Researcher: A lone arginine sits among the many acidic residues of this site, on an SMI1/KNR4 family protein from Bacteroidales. The binder is a nanobody, numbered sequentially rather than by an antibody scheme.

Target: MTVEDFINKAKNQDSRNFFEPYTGDISSVPSGIVELYRKANPINVEIDTRKFGSIHFYPLEDLENLKNDYSFMPKDSFIFASNNGDPIFIENSRFYITYESRFNPEQLSDSFESFLDYIKIK

Starting nanobody: QVQLQESGGGLVQAGGSLRLSCAASGQTSILRNMGWFRQAPGKEREFVALIRLDSGNAYYADSVQGRFTISRDNAETTVYLQMNSLKPEDTAVYYCAAIRPSRPGPFDDNLYWGQGTQVTVSS

Predicted structure:
């Protein structure tokens, strides 16, 4: 699933889902997800999925403050989404989730496009 | 806690104009965006316009682009929606919305809503 396909599915699920291109500094964003923010920074986005139920996607400008809610996570983890409060993150170009406020990651995918396929967006 | 109060709704003929206002009160310093959503009978709420409070950057739904203008009052936490060239399909309850920086959990927890103001566009 491409970024454009993701945007279209998100808008069709809920008209409150909103995206805008990010125009600020992206130099610290992992290459595996940077194209999302360049094209379609999720401002107010929650996606209904068959595999996880609802997944909240965070705007890039909120991610630094978000780390304060996930102090159990390694500092170099790039948290970009959550499922029911559980952080979804990228580390070493791979996509993970961890549960119960513990760092015990479960790998979800090897790329952002395959992550979007894996979660089974309705 | 943030509270939002809309005003300026009413009945107008097609092709006419209305200006909506939304005043925020309470802990308004936490707000990042303010804007407008609308809900027609039997439909879900849909995005209309949003403005960033710090920069004034504005964003519009395709259906209102070029006809509606969102603006903010720099001295107050108040936003306005100027609606020009109104069409019958713009008939809806218009809700003011405010967005804070996101936190873990449902995205509804980052949203504040007003009570709504009715806009009716007659042919």
């Amino acid at each position: 699933m491409t970024v454009e396909d993701f945007i279209n599915k998100a808008k069709n699920q809920d008209s409150r889902n909103f995206f805008e291109p990010y125009t600020g500094d992206i130099s610290s964003v992992p290459s595996g997800i940077v194209e999302l923010y360049r094209k379609a920074n999720p401002i107010n986005v929650e996606i209904d999925t068959r595999k996880f139920g609802s997944i909240h996607f965070y705007p890039l400008e909120d991610l630094e403050n978000l780390k304060n809610d996930y102090s159990f996570m390694p500092k170099d983890s790039f948290i970009f989404a959550s499922n029911n409060g559980d952080p979804i993150f990228i580390e070493n170009s791979r996509f993970y989730i961890t549960y119960e406020s513990r760092f015990n990651p479960e790998q979800l995918s090897d790329s952002f496009e395959s992550f979007l396929d894996y979660i089974k967006i309705k | 806690q943030v509270q939002l109060q809309e005003s300026g709704g009413g009945l107008v003929q097609a092709g006419g104009s209305l200006r909506l206002s939304c005043a925020a009160s309470g802990q308004t310093s936490i707000l990042r965006n303010m804007g407008w959503f609308r809900q027609a009978p039997g439909k879900e709420r849909e995005f209309v316009a949003l403005i960033r409070l710090d920069s004034g950057n504005a964003y519009y739904a395709d259906s209102v682009q070029g006809r509606f203008t969102i603006s903010r009052d720099n001295a107050e936490t108040t936003v306005y929606l100027q609606m020009n060239s109104l069409k019958p399909e713009d008939t809806a309850v218009y809700y003011c919305a405010a967005i804070r920086p996101s936190r873990p959990g449902p995205f509804d927890d980052n949203l504040y809503w007003g009570q709504g103001t009715q806009v009716t566009v007659s042919s």

Modeller: All the structures and binding effects here are computed predictions, not laboratory measurements.

Researcher: In CDR3, Ser102 touches target Tyr58 and hydrogen-bonds to Asp62, while binder Asp108 forms a salt bridge with that arginine, Arg16. Is my colleague right that Ser102Arg with Asp108Glu binds more poorly?

Modeller: Yes, predicted binding is weaker, so the starting design remains the current lead. The mutant has no reliable pose, and neither mutation can be blamed alone.

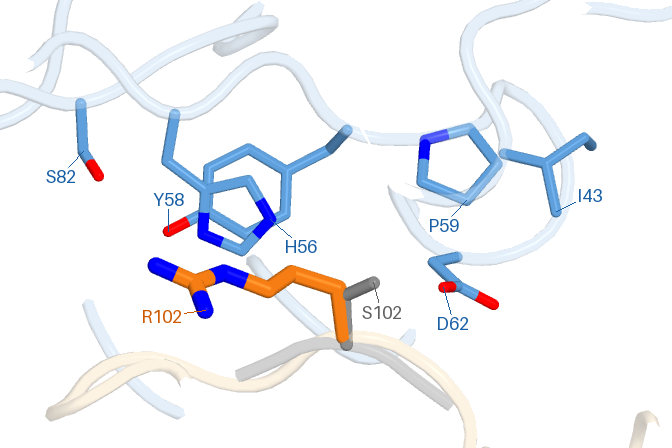
Ser102Arg overlaid on the earlier pose, with the old side chain gray, the new orange, and target residues, including Tyr58 and Asp62, blue. Only one of the repeated predictions is pictured each time, with dashes for its possible hydrogen bonds; only those that persist from model to model count as bonds in the text.

Researcher: Tyr59 in CDR2 lies against target Phe18 and hydrogen-bonds to Glu20. Would Tyr59Val strengthen the grip?

Modeller: No, modelled binding stays roughly where it was, and tyrosine is kept. Valine merely touches Glu20, suggesting that the ring and its hydrogen bond are dispensable.

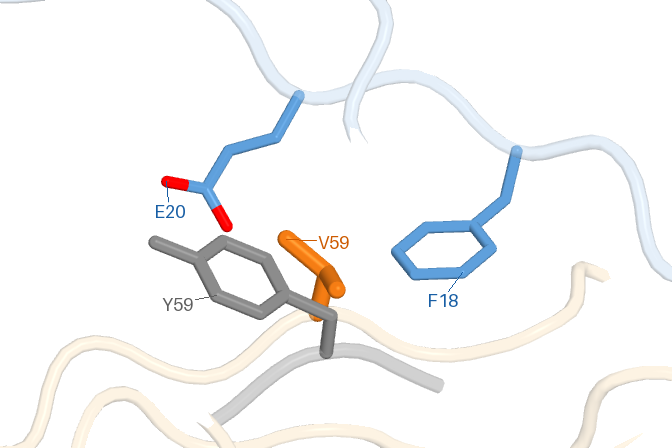
Tyr59Val beside target Phe18 and Glu20.

Researcher: Arg32 in CDR1 pairs with target Asp62. Does Arg32Phe leave binding unchanged?

Modeller: No, predicted binding goes down. No dependable pose emerges, perhaps because an uncharged ring cannot replace a salt bridge to this acidic helix.

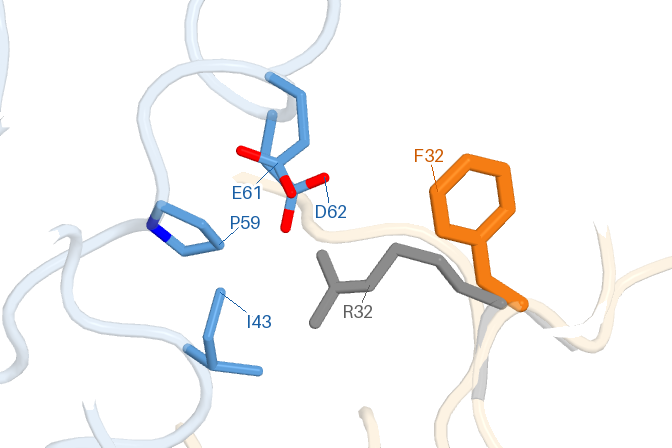
Arg32Phe overlaid on the earlier pose, near target Glu61 and Asp62.

Researcher: Phe107 in CDR3 rests against target Arg16, Asn44, Glu46 and His56, its backbone bonding to Glu46. Is binding worse or better with Phe107Arg?

Modeller: Far better, by prediction, and this becomes the current lead. Arginine keeps the backbone bond, adding a salt bridge to target Asp14 and hydrogen bonds to Asn17 and the Asn44 backbone. These probably outweigh repulsion from Arg16. Binder Arg32 also gains a bridge to target Glu61.

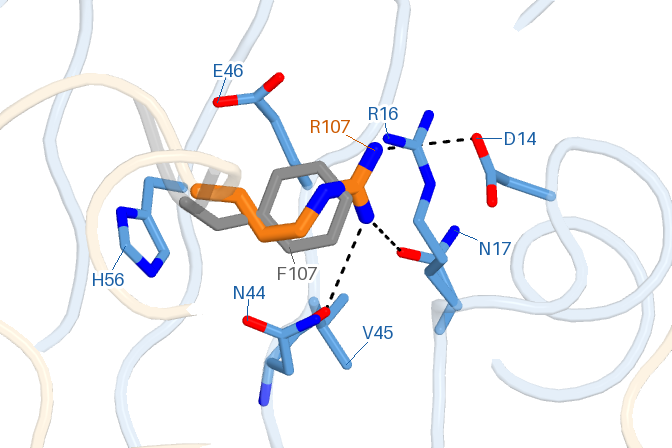
Phe107Arg among target Asp14, Arg16, Asn17 and Glu46.

Researcher: Pro104 in CDR3 nestles against target Leu66, Asp69 and Tyr70. What is your estimate: does Pro104Gln strengthen, weaken or preserve binding?

Modeller: It greatly weakens predicted binding, so proline stays. The mutant cannot be placed reliably. A polar amide may suit the leucine and tyrosine surface poorly.

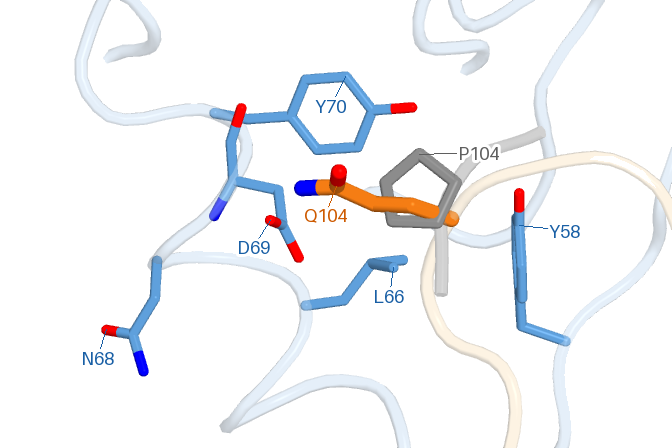
Pro104Gln overlaid on the earlier pose, near target Leu66, Asp69 and Tyr70.

Researcher: Leu50 in CDR2 touches target Phe18, and binder Arg107 holds target Asp14 and Asn17. My colleague expects Leu50Tyr with Arg107His to bind more poorly than the current lead. Do you agree?

Modeller: Yes, it is predicted to bind far more poorly. Tyrosine still meets Phe18, but histidine, though bonded to target Glu46, reaches neither Asp14 nor Asn17. That loss is a plausible cause, although the mutations are not separated.

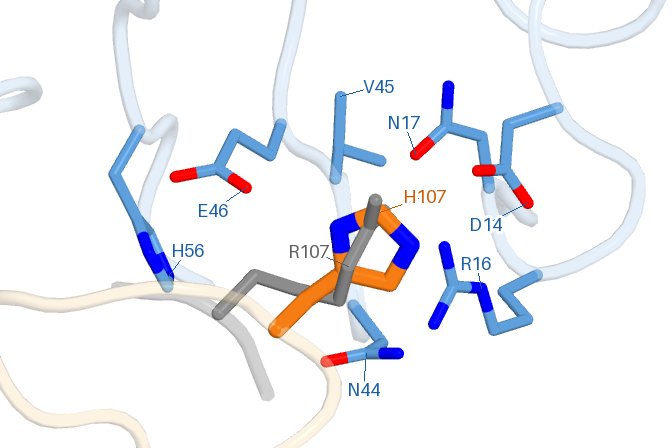
Arg107His among target Asp14, Asn17 and Glu46.

Researcher: Would Arg107Tyr alone, replacing that same partner of Asp14, tighten the grip?

Modeller: No, the modelled grip weakens sharply, with no trustworthy pose. Tyrosine can hydrogen-bond, but the missing positive charge probably matters more.

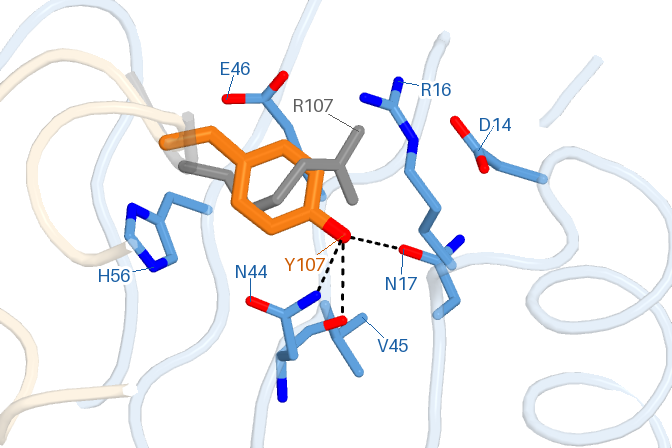
Arg107Tyr near target Asp14, Arg16 and Asn44.

Researcher: In CDR3, the Gly105 backbone bonds to target His56, while binder Asn110 only grazes target Asn44 and His56. Is binding unchanged by Gly105Lys with Asn110Ser?

Modeller: No, computed binding drops steeply, and the pose is uncertain. The loop may need glycine's small size or flexibility, but either mutation could be responsible.

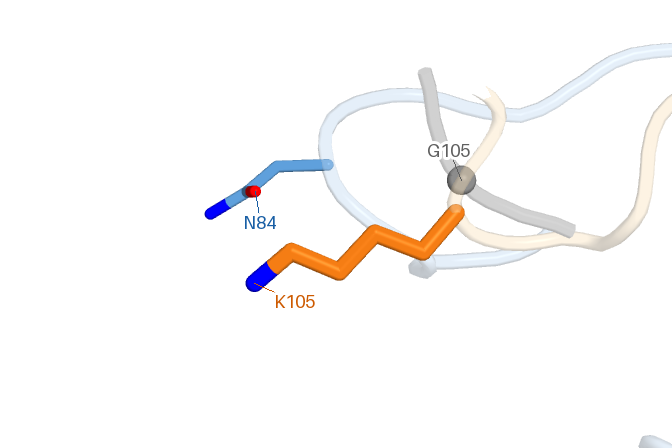
Gly105Lys beside target Asn84.

Researcher: Arg52 in CDR2 bridges to target Glu20 and Glu61. Is Arg52Lys worse or better?

Modeller: Neither; predicted binding is about the same, and arginine stays. Lysine bridges only to Glu20, while binder Arg103 gains a bridge to target Asp69 and binder Arg32 loses its link to Glu61. A positive charge may be enough here.

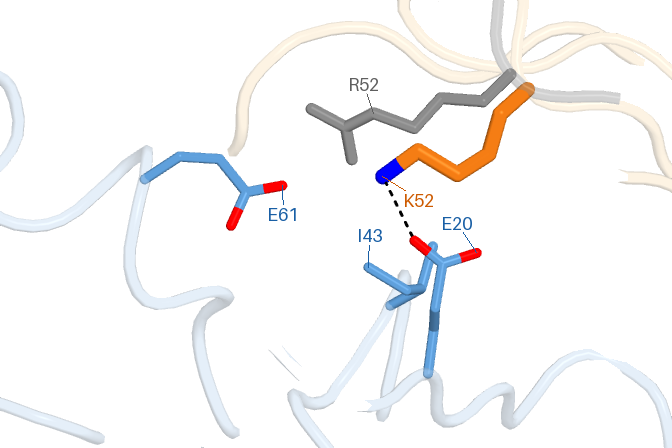
Arg52Lys with target Glu20, Ile43 and Glu61.

Researcher: Asn33 in CDR1 scarcely reaches target Ile43. Would you expect Asn33Met to strengthen, weaken or preserve binding?

Modeller: It greatly strengthens predicted binding, and joins Arg107 in the current lead. Methionine settles against Ile43, and this hydrophobic match apparently outweighs losses elsewhere, including Arg107's bond to the target Asn44 backbone.

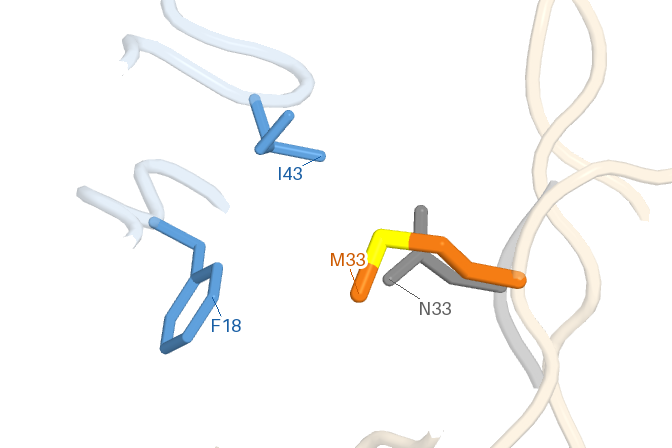
Asn33Met beside target Phe18 and Ile43.

Researcher: Binder Pro104 still meets target Leu66, Asp69 and Tyr70. Does Pro104Met bind more poorly, as my colleague thinks?

Modeller: No, modelled binding is comparable, though proline is retained. Methionine keeps all three contacts and adds target Tyr58, so a flexible nonpolar chain seems able to cover this patch.

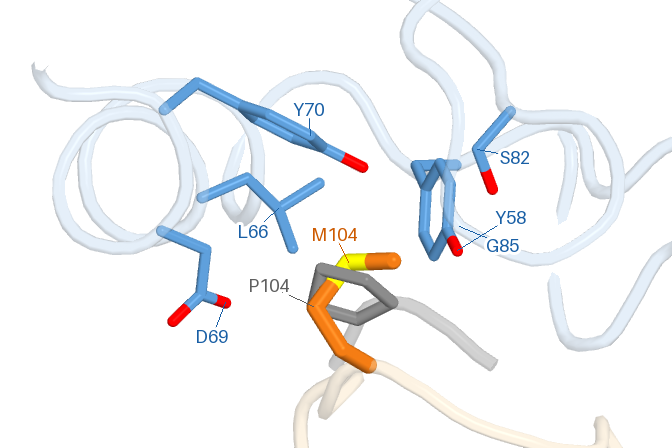
Pro104Met among target Tyr58, Leu66, Asp69 and Tyr70.

Researcher: Binder Tyr59 now touches target Pro21 as well as Phe18 and Glu20. Would Tyr59Glu strengthen binding?

Modeller: No, it weakens the predicted grip. Glutamate loses those contacts and puts negative charge beside Glu20. Since valine is tolerated in the starting design, repulsion is a likelier cause than losing the ring.

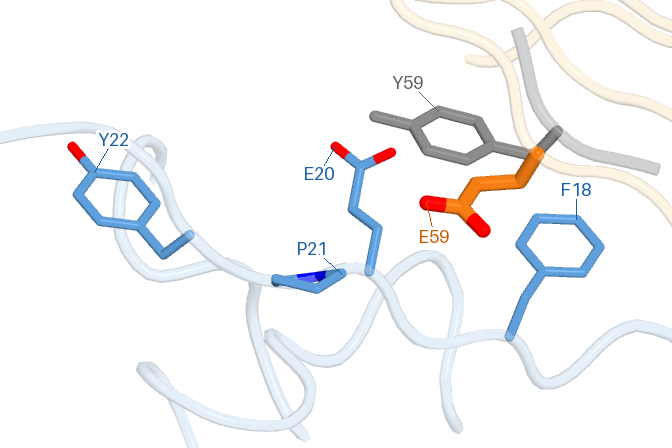
Tyr59Glu near target Phe18, Glu20 and Pro21.

Researcher: Binder Arg107 still engages target Asp14, Asn17 and Glu46. Does Arg107Ser leave binding unchanged?

Modeller: No, computed binding falls a long way. Serine touches only target Asn44 and His56, and presumably lacks both the reach and the charge for Asp14.

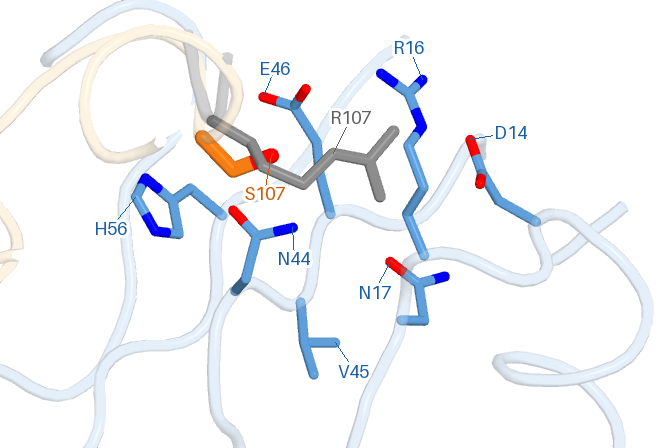
Arg107Ser among target Asp14, Asn44 and His56.

Researcher: In CDR3, Pro101 brushes target Asp62, and binder Leu111 leans on target Asn44. Is binding worse or better with Pro101Ala plus Leu111Tyr?

Modeller: Better, as modelled, and both enter the current lead. Alanine remains marginal, while tyrosine hydrogen-bonds to Asn44. Other contacts shift too, with binder Met33 reaching target Phe18. The new bond may help, but neither mutation can take sole credit.

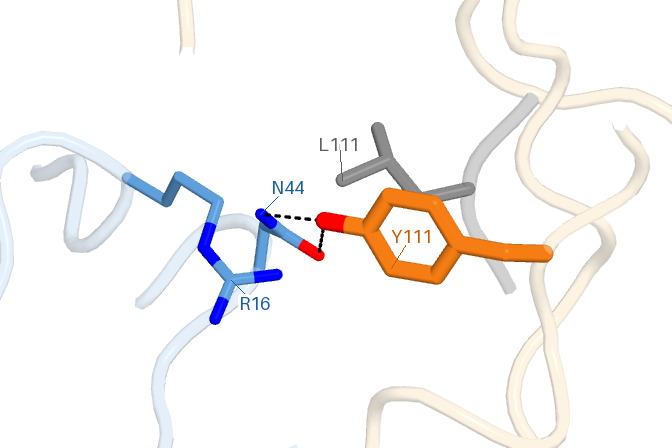
Leu111Tyr beside target Arg16 and Asn44.

Researcher: Arg107Pro replaces the side chain linking target Asp14, Asn17 and Asn44. By your estimate, does it strengthen, weaken or preserve binding?

Modeller: It weakens predicted binding. Proline touches only target Glu46, without the backbone hydrogen bond, and binder Gly105 loses its bond to target His56. Lost charge and a reshaped loop may both contribute.

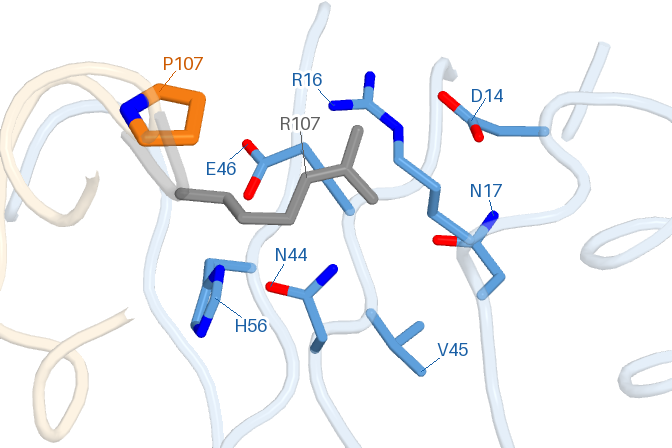
Arg107Pro near target Asp14, Glu46 and His56.

Researcher: My colleague thinks Pro104Leu, at proline's contact with target Leu66, Asp69 and Tyr70, binds more poorly. Is that so?

Modeller: Yes, far more poorly by prediction, so the current lead stands. Leucine keeps Asp69 and Tyr70 and reaches target Gly85, but misses Leu66. Given methionine's tolerance, the branched shape may be what fits badly.

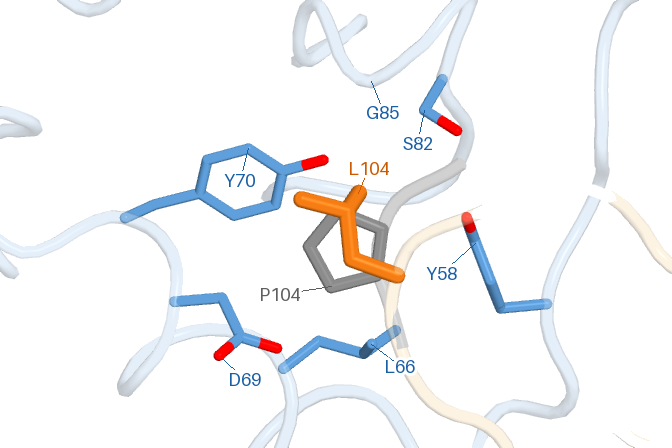
Pro104Leu among target Leu66, Asp69, Tyr70 and Gly85.

Researcher: Which design is best overall?

Modeller: The one carrying Asn33Met, Pro101Ala, Phe107Arg and Leu111Tyr. It has a confidently modelled interface and is predicted to bind far better than the start.

Final nanobody: QVQLQESGGGLVQAGGSLRLSCAASGQTSILRMMGWFRQAPGKEREFVALIRLDSGNAYYADSVQGRFTISRDNAETTVYLQMNSLKPEDTAVYYCAAIRASRPGPRDDNYYWGQGTQVTVSS

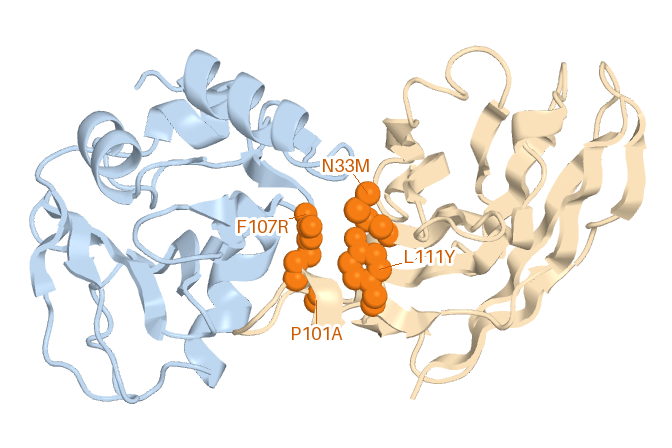
The final complex, with the target pale blue, the binder pale orange, and side chains that differ from the start as orange spheres.

Researcher: What does this target want from a binder?

Modeller: The predictions most clearly favor arginine at binder position 107, reaching target Asp14 and Asn17, and methionine at 33, against target Ile43 and Phe18. They also favor positive charges at binder positions 32 and 52, facing target Asp62, Glu61 and Glu20, and proline or methionine at 104, covering target Leu66. Binder Ala101 and Tyr111 are favored as a pair.

They argue against histidine, tyrosine, serine or proline at 107, although histidine appears only alongside another mutation. They also disfavor phenylalanine at 32, glutamate at 59, and glutamine or leucine at 104. Binder Ser102, Gly105 and Asp108 make polar contacts that look worth keeping, though that evidence comes only from double mutants.